# Nanobody design against a DUF3127 domain-containing protein

The target is a DUF3127 domain-containing protein: MDLVLNCKVKKVGQLQTGTSKAGNPWQKRNLLVEEIGSMYAKEVYFYVMGNLCDLQLKEGDTITAHLEIRAREYQGKYYNEVGCFKIDMPQLAQAPAPAPSPAPAQPERRDDLPF

The starting nanobody, numbered sequentially along its chain, is: QVQLQESGGGLVQPGGSLRLSCSASGSRLILIGMGWYRQALGKQRELVANIYSTGTTKYIDSVKGRFTISRDNAKNMVYLQMNSLKPEDTAVYFCNARFFRLFDPDDPADYWGQGTQVTVSS

This is the structural model for those sequences.
């Protein structure tokens, strides 16, 4: 499922860090946003990980967030986990939006690389 | 689907400089880090430099002080500035990027570029 949300940033959470069980460093940041373009705008809460934590988002920024949702079970209760894997920064009023860099890539999950 | 594009290799005299660039893109993947490896003729591939999404860098000793890795997170780009090049730096340089899927951070995957030749000779 591809959930795309045009939204305005309302709160930027503090950076969280850790190490996965596989020993890889990770970082995470929670975001509170408000939907744009709806008569009854809703707030949405999700997190970003990895390099997306360094986008230097601030309150009032307009973004397009690409979300995934999954159910999690903990102690017999179900919760929705909402995460963001891609953020687009629309070009505002003027300058320095990076040019889009579409890269045609085949779906590939490989962990048999040498090293 | 992940695609890595490398550029910046070439022929240079000893003491010269080159800047390697690599871009990475993936549709639903979270970038953990990017870096450069090299393989000289008849030798095993070795790490040169890595930069993680956290900003942490790592270099092999033979390039410290001469090479600088940097990144542009908005573009998923990594750069390797190579100064004071020596003949022993001659190798094919490979871009590497490590990703995971959003909900599976314990299952990372590595992707590799095609390599770019760097030749340092008089």
């Amino acid at each position: 499922m591809d959930l795309v949300l045009n939204c305005k940033v309302k709160k930027v959470g503090q950076l969280q860090t850790g190490t996965s069980k596989a020993g890889n460093p990770w970082q995470k940041r929670n975001l509170l946003v408000e939907e744009i373009g709806s008569m009854y705008a809703k707030e949405v809460y999700f997190y970003v990980m990895g390099n997306l934590c360094d986008l230097q988002l601030k309150e009032g920024d307009t973004i397009t967030a690409h979300l995934e949702i999954r159910a999690r079970e903990y102690q017999g209760k179900y919760y929705n986990e909402v995460g963001c894997f891609k953020i687009d920064m629309p070009q505002l009023a003027q300058a320095p939006a990076p040019a889009p860099s579409p890269a045609p890539a085949q779906p590939e999950r490989r962990d048999d690389l040498p090293f | 689907q992940v695609q890595l594009q490398e550029s910046g290799g070439g022929l240079v005299q000893p003491g010269g400089s080159l800047r390697l660039s690599c871009s990475a893109s993936g549709s639903r993947l979270i970038l953990i880090g990017m870096g450069w490896y090299r393989q000289a003729l008849g030798k095993q591939r070795e790490l040169v430099a890595n930069i993680y999404s956290t900003g942490t860098t790592k270099y092999i000793d033979s390039v410290k002080g001469r090479f600088t890795i940097s990144r542009d997170n908005a573009k998923n780009m990594v750069y390797l500035q190579m100064n004071s090049l020596k003949p022993e730096d001659t190798a094919v340089y490979f871009c590497n990027a490590r990703f995971f899927r959003l909900f599976d951070p314990d299952d990372p995957a590595d992707y590799w570029g095609q390599g770019t030749q760097v030749t340092v000779s008089s």

All structures and binding effects here are computed, not measured, and may be mistaken.

Step 1. Arg101Lys and Phe103Lys together are predicted to be damaging. In the starting binder's CDR3, Arg101 lies against target Arg109, and Phe103 rests on target Glu68, Ile69, Arg70 and Glu81. The variant cannot be placed reliably on the target. Lysine may be a poor substitute for a flat ring that covers these side chains, though the two mutations are not separated. The starting sequence remains the working design.

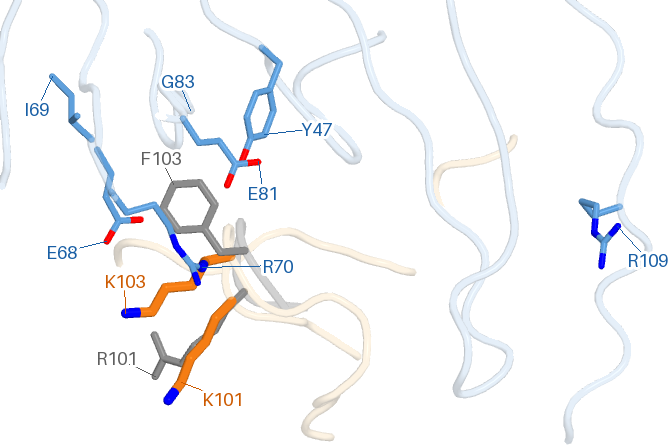
Phe103Lys and Arg101Lys near target Glu68, Arg70, Glu81 and Arg109, with old side chains in gray, new ones in orange and target residues in blue. Each close-up shows one of several predicted models, with close polar atoms joined by dashes; a bond that most other predictions lack is treated as absent in the text.

Step 2. The predicted effect of Arg28Gly, in CDR1, is negative. The arginine forms salt bridges with target Asp2 and Glu68 and leans on Phe85. Glycine can do neither, and the binding mode becomes uncertain, suggesting that this version of the binder draws support from those contacts. The mutation is dropped.

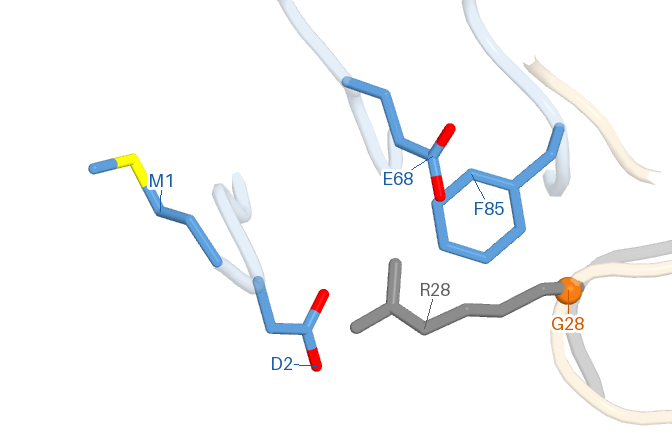
Arg28Gly, overlaid on the earlier pose, with target Asp2, Glu68 and Phe85.

Step 3. With Arg28Tyr and Leu31Arg, the nanobody is predicted to bind worse. Tyrosine cannot pair charges with target Asp2 and Glu68, while arginine puts a long, charged chain where binder Leu31 touches target Asn51. Either could explain why no dependable pose emerges, and neither is kept.

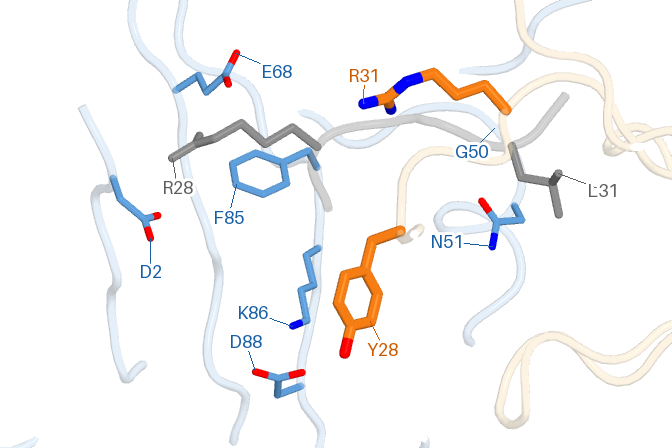
Arg28Tyr and Leu31Arg, overlaid on the earlier pose, with target Asp2, Asn51, Glu68 and Phe85.

Step 4. Leu31Asn with Asp107Glu is predicted to be damaging and is discarded. Binder Asp107, in CDR3, has no lasting target contact, so making the side chain beside target Asn51 polar is the more obvious suspect. The variant's placement is too uncertain to confirm this.

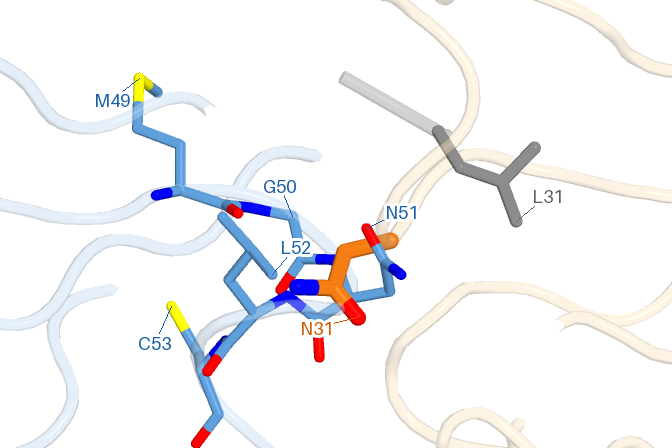
Leu31Asn, overlaid on the earlier pose, with target Met49, Gly50 and Asn51.

Step 5. Tyr111His is predicted to be tolerated, leaving the design about level. Neither ring holds a steady contact with the target from this CDR3 position, which may be why the exchange matters little even though the pose shifts. The working design keeps tyrosine.

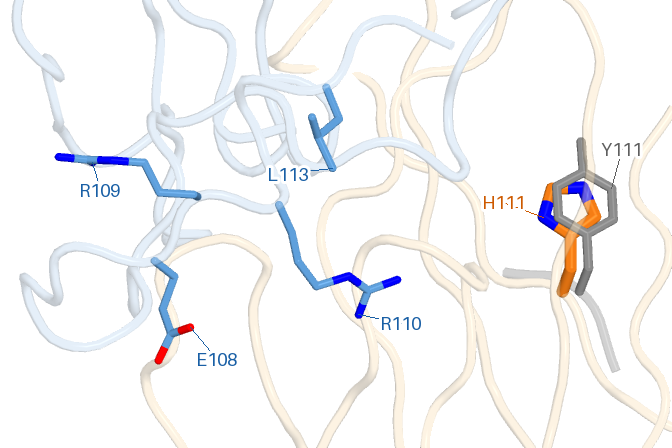
Tyr111His with target Glu108, Arg109, Arg110 and Leu113.

Step 6. For Arg98Tyr with Phe103Pro, the predicted effect is negative. Binder Arg98, in CDR3, hydrogen-bonds to target Asn24, and tyrosine has a different reach. Proline removes the ring over the target's Glu68–Arg70 strand and constrains the loop backbone. Either change could account for the poorly defined complex, and both are left behind.

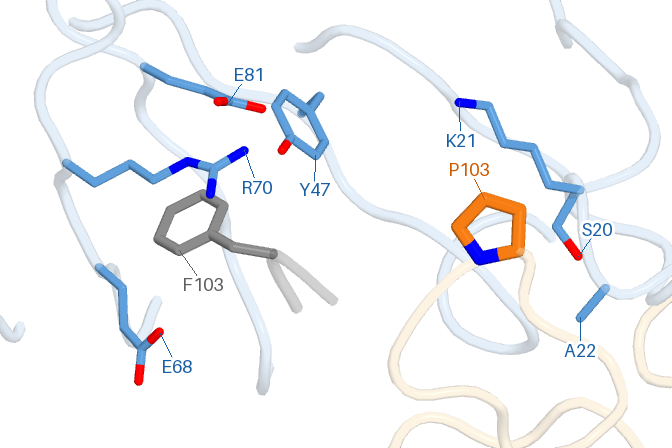
Phe103Pro, overlaid on the earlier pose, with target Glu68, Arg70 and Glu81.

Step 7. A variant carrying Arg28Val and Asp110Tyr is predicted to bind worse and is not adopted. Valine gives up the salt bridges to target Asp2 and Glu68, whereas binder Asp110, in CDR3, has no steady contact to lose. Without a trustworthy pose, the cost of the added tyrosine is unknown.

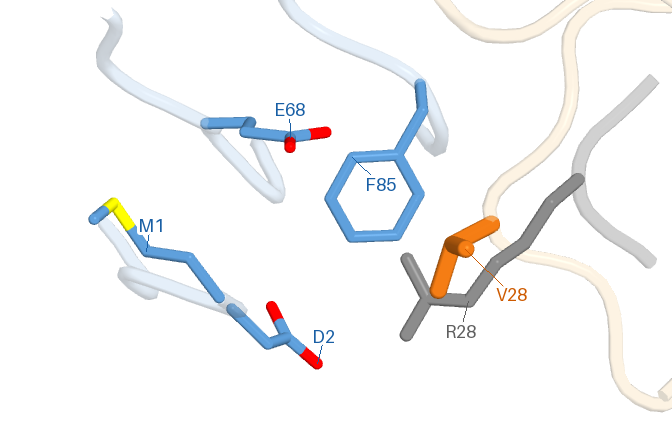
Arg28Val with target Asp2, Glu68 and Phe85.

Step 8. Arg28Leu plus Ser53His is predicted to be damaging. Binder Ser53, in CDR2, sits against target Gly50 and Asn51 and makes a backbone hydrogen bond to Gln27. Histidine could crowd that spot, while leucine removes the charge at binder position 28. The pose is unresolved, and the working design stands.

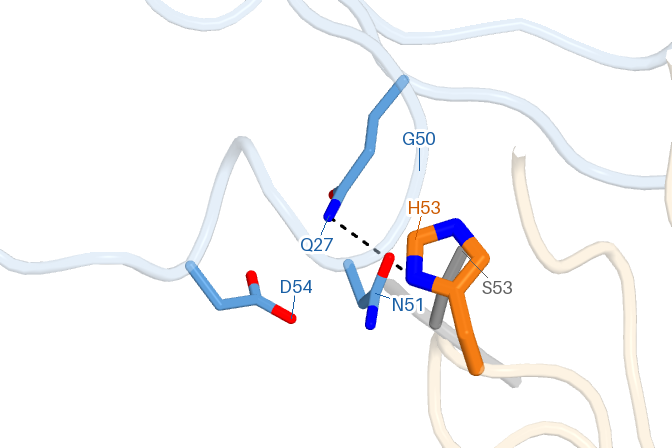
Ser53His with target Gln27, Gly50, Asn51 and Asp54.

Step 9. The predicted effect of Arg28Leu with Ser53Ala is also negative, and the pair is dropped. Alanine is unlikely to crowd target Gly50 and Asn51, yet the binder again finds no clear position. This points toward the shared Arg28Leu, although losing the serine hydroxyl may contribute.

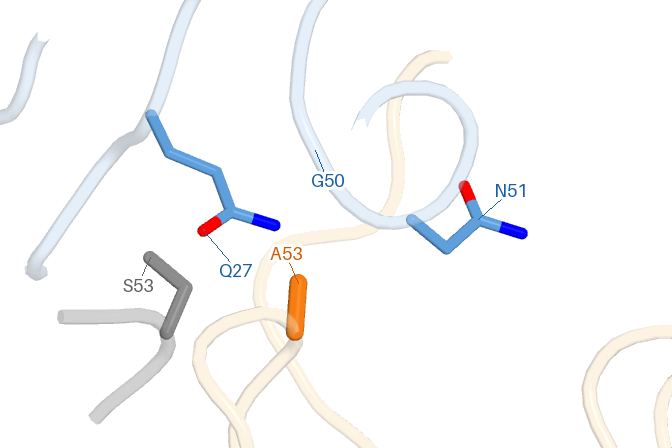
Ser53Ala with target Gln27, Gly50 and Asn51.

Step 10. Ile32Leu and Pro105Ile together are predicted to be strongly advantageous, and this becomes the working design. In CDR1, Ile32 only grazes target Pro25, whereas leucine settles against Asn24. In CDR3, Pro105 only brushes target Ser20, whereas isoleucine rests on Trp26, a natural partner for a nonpolar side chain. The pose shifts, adding contacts from binder Thr54 to target Trp26 and from framework Asn73 to target Asp54. Closer packing around the target's Asn24–Trp26 stretch plausibly explains the gain, but neither mutation can be credited alone.

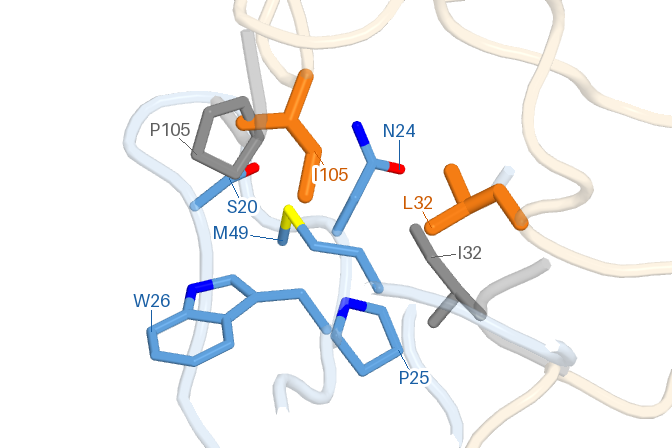
Pro105Ile and Ile32Leu with target Ser20, Asn24, Pro25 and Trp26.

Step 11. With Arg98Glu, the nanobody is predicted to bind worse, so arginine stays. Binder Arg98 now makes only glancing contact with target Asn24, and glutamate makes no steady contact. So small a loss hardly explains the result; the charge reversal itself may be unfavorable.

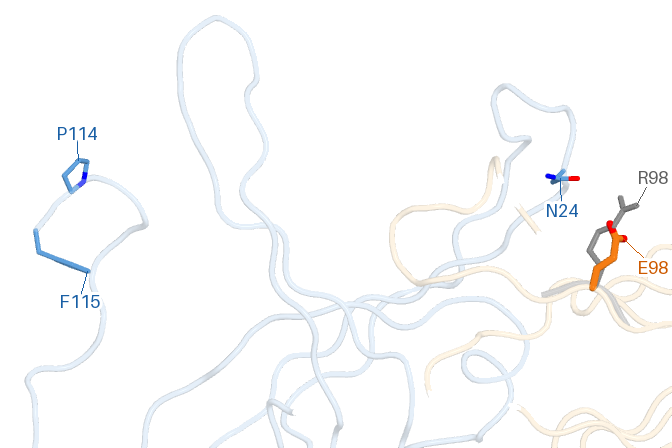
Arg98Glu with target Asn24, Pro114 and Phe115.

Step 12. Asp110Ser is predicted to be advantageous and joins the working design. The aspartate has no stable partner on the target, while the serine forms a backbone-to-backbone hydrogen bond with Glu108 in the target's tail. That bond does not use the side chain, so removing a negative charge may simply let the glutamate approach.

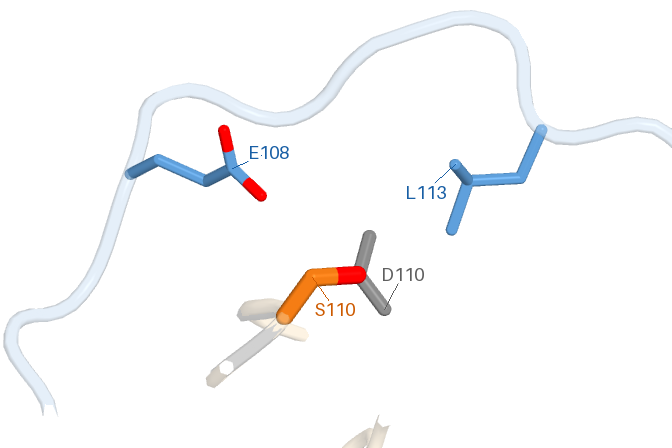
Asp110Ser, with the earlier binder overlaid on the new pose, near target Glu108 and Leu113.

Step 13. The predicted effect of Arg101Thr, Phe103Tyr and Ile105Phe together is strongly negative. Binder Arg101 scarcely reaches target Glu68, but Phe103 still covers Glu68, Ile69, Arg70 and Glu81. Binder Ile105 now fits against target Ser20, Asn24 and Trp26, with a backbone hydrogen bond to Asn24. An added hydroxyl or a bulkier ring might disturb these fits, but the variant has no reliable pose to show which. None of the mutations is kept.

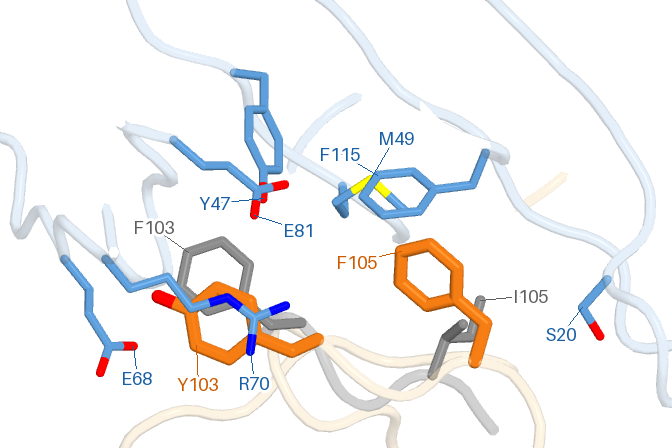
Phe103Tyr and Ile105Phe with target Ser20, Glu68, Arg70 and Glu81.

Step 14. Leu32Glu with Phe100Gly is predicted to be severely damaging and is rejected. Glutamate puts a charge where binder Leu32 meets target Asn24, and glycine strips away the CDR3 ring that lies on target Met49. Giving up this nonpolar packing probably explains why the binder no longer settles in a definite place.

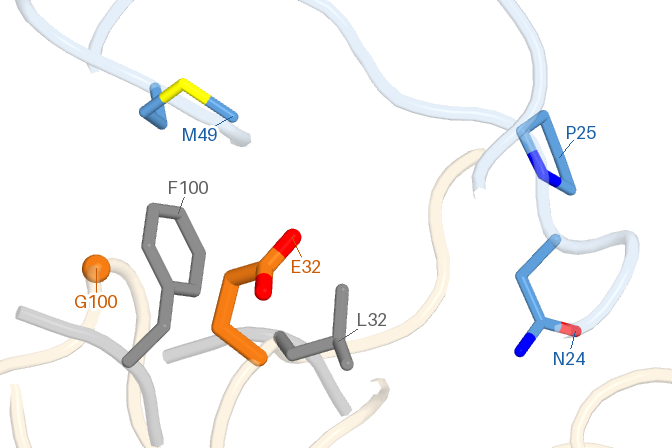
Leu32Glu and Phe100Gly with target Asn24, Pro25 and Met49.

Step 15. Leu102Arg is predicted to bind far worse, and leucine is retained. In CDR3, the leucine nestles against target Tyr47, Glu68, Gly83 and Cys84. Arginine trades that packing for a backbone hydrogen bond to target Arg70. Binder Phe103 gains target Tyr47 but loses Ile69 and Glu81, and binder Asp106 loses its hydrogen bond to target Ser20. New contacts between binder Leu31 and target Asn51 evidently do not compensate. The site appears to suit a compact nonpolar side chain.

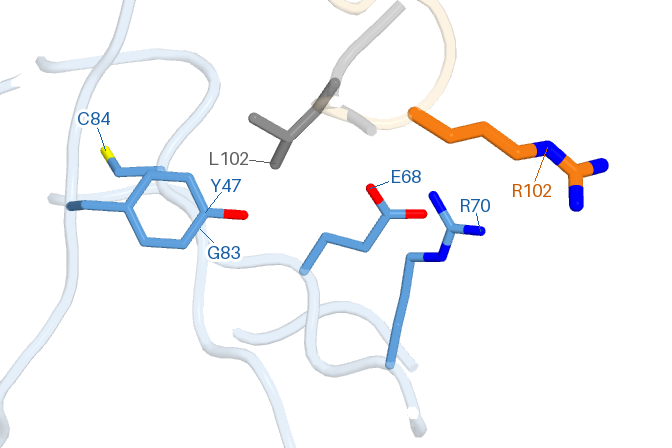
Leu102Arg with target Tyr47, Glu68, Arg70, Gly83 and Cys84.

Step 16. Arg28Gly, Ser53Thr and Ala109Glu together are predicted to be highly advantageous and are carried forward. Gly28 gives up the salt bridges to target Asp2 and Glu68 and only skims Phe85. Thr53 loses serine's backbone hydrogen bond to target Gln27 but lies against Asn51 as well as Gly50. Binder Ala109 just touches target Pro107, and its replacement has no steady contact. As the pose shifts, binder Leu31 gains packing and a backbone hydrogen bond with target Asn51. Framework Arg71 loses its salt bridge to target Asp54, and binder Leu102 leaves target Cys84. A closer fit around Asn51 may outweigh these losses, though no mutation is isolated. Since Arg28Gly alone is unfavorable in step 2, its effect seems to depend on the rest of the binder.

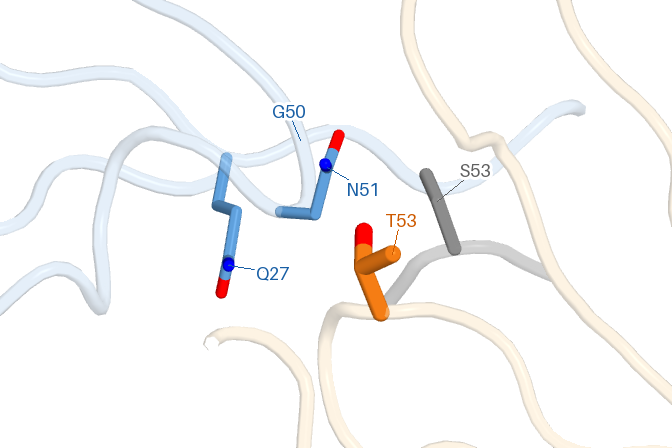
Ser53Thr with target Gln27, Gly50 and Asn51.

The best design overall carries Arg28Gly, Ile32Leu, Ser53Thr, Pro105Ile, Ala109Glu and Asp110Ser. It has a confidently modelled interface and is predicted to bind far better than the start: QVQLQESGGGLVQPGGSLRLSCSASGSGLILLGMGWYRQALGKQRELVANIYTTGTTKYIDSVKGRFTISRDNAKNMVYLQMNSLKPEDTAVYFCNARFFRLFDIDDPESYWGQGTQVTVSS

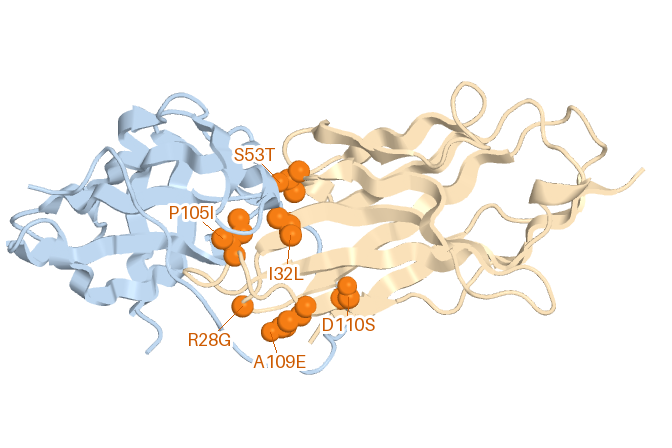
The final complex, with the target in pale blue, the binder in pale orange and the side chains that differ from the start as orange spheres.

Against this target, the predictions favor nonpolar packing across its strands. Binder Ile30 and Phe100 cover target Met49, Leu102 fits against Tyr47, Glu68 and Gly83, and Phe103 spans Glu68–Arg70 and Glu81. At the target's Ser20–Gln27 stretch, they favor aliphatic side chains at binder positions 32 and 105, supported by Tyr52, Thr54 and hydrogen bonds from Asp106. Around target Asn51 and Asp54, the favored design uses Leu31, a compact Thr53 and hydrogen bonds from framework Asn73 and Asn76. Serine is preferred to aspartate at binder position 110.

The clearest changes to avoid are arginine at binder position 102 and glutamate at 98. Replacing Leu31, Phe100 or Phe103 also looks risky, although those mutations are only tried in combination. The Arg28 salt bridges appear useful in the starting design, but the best predicted interface does without them.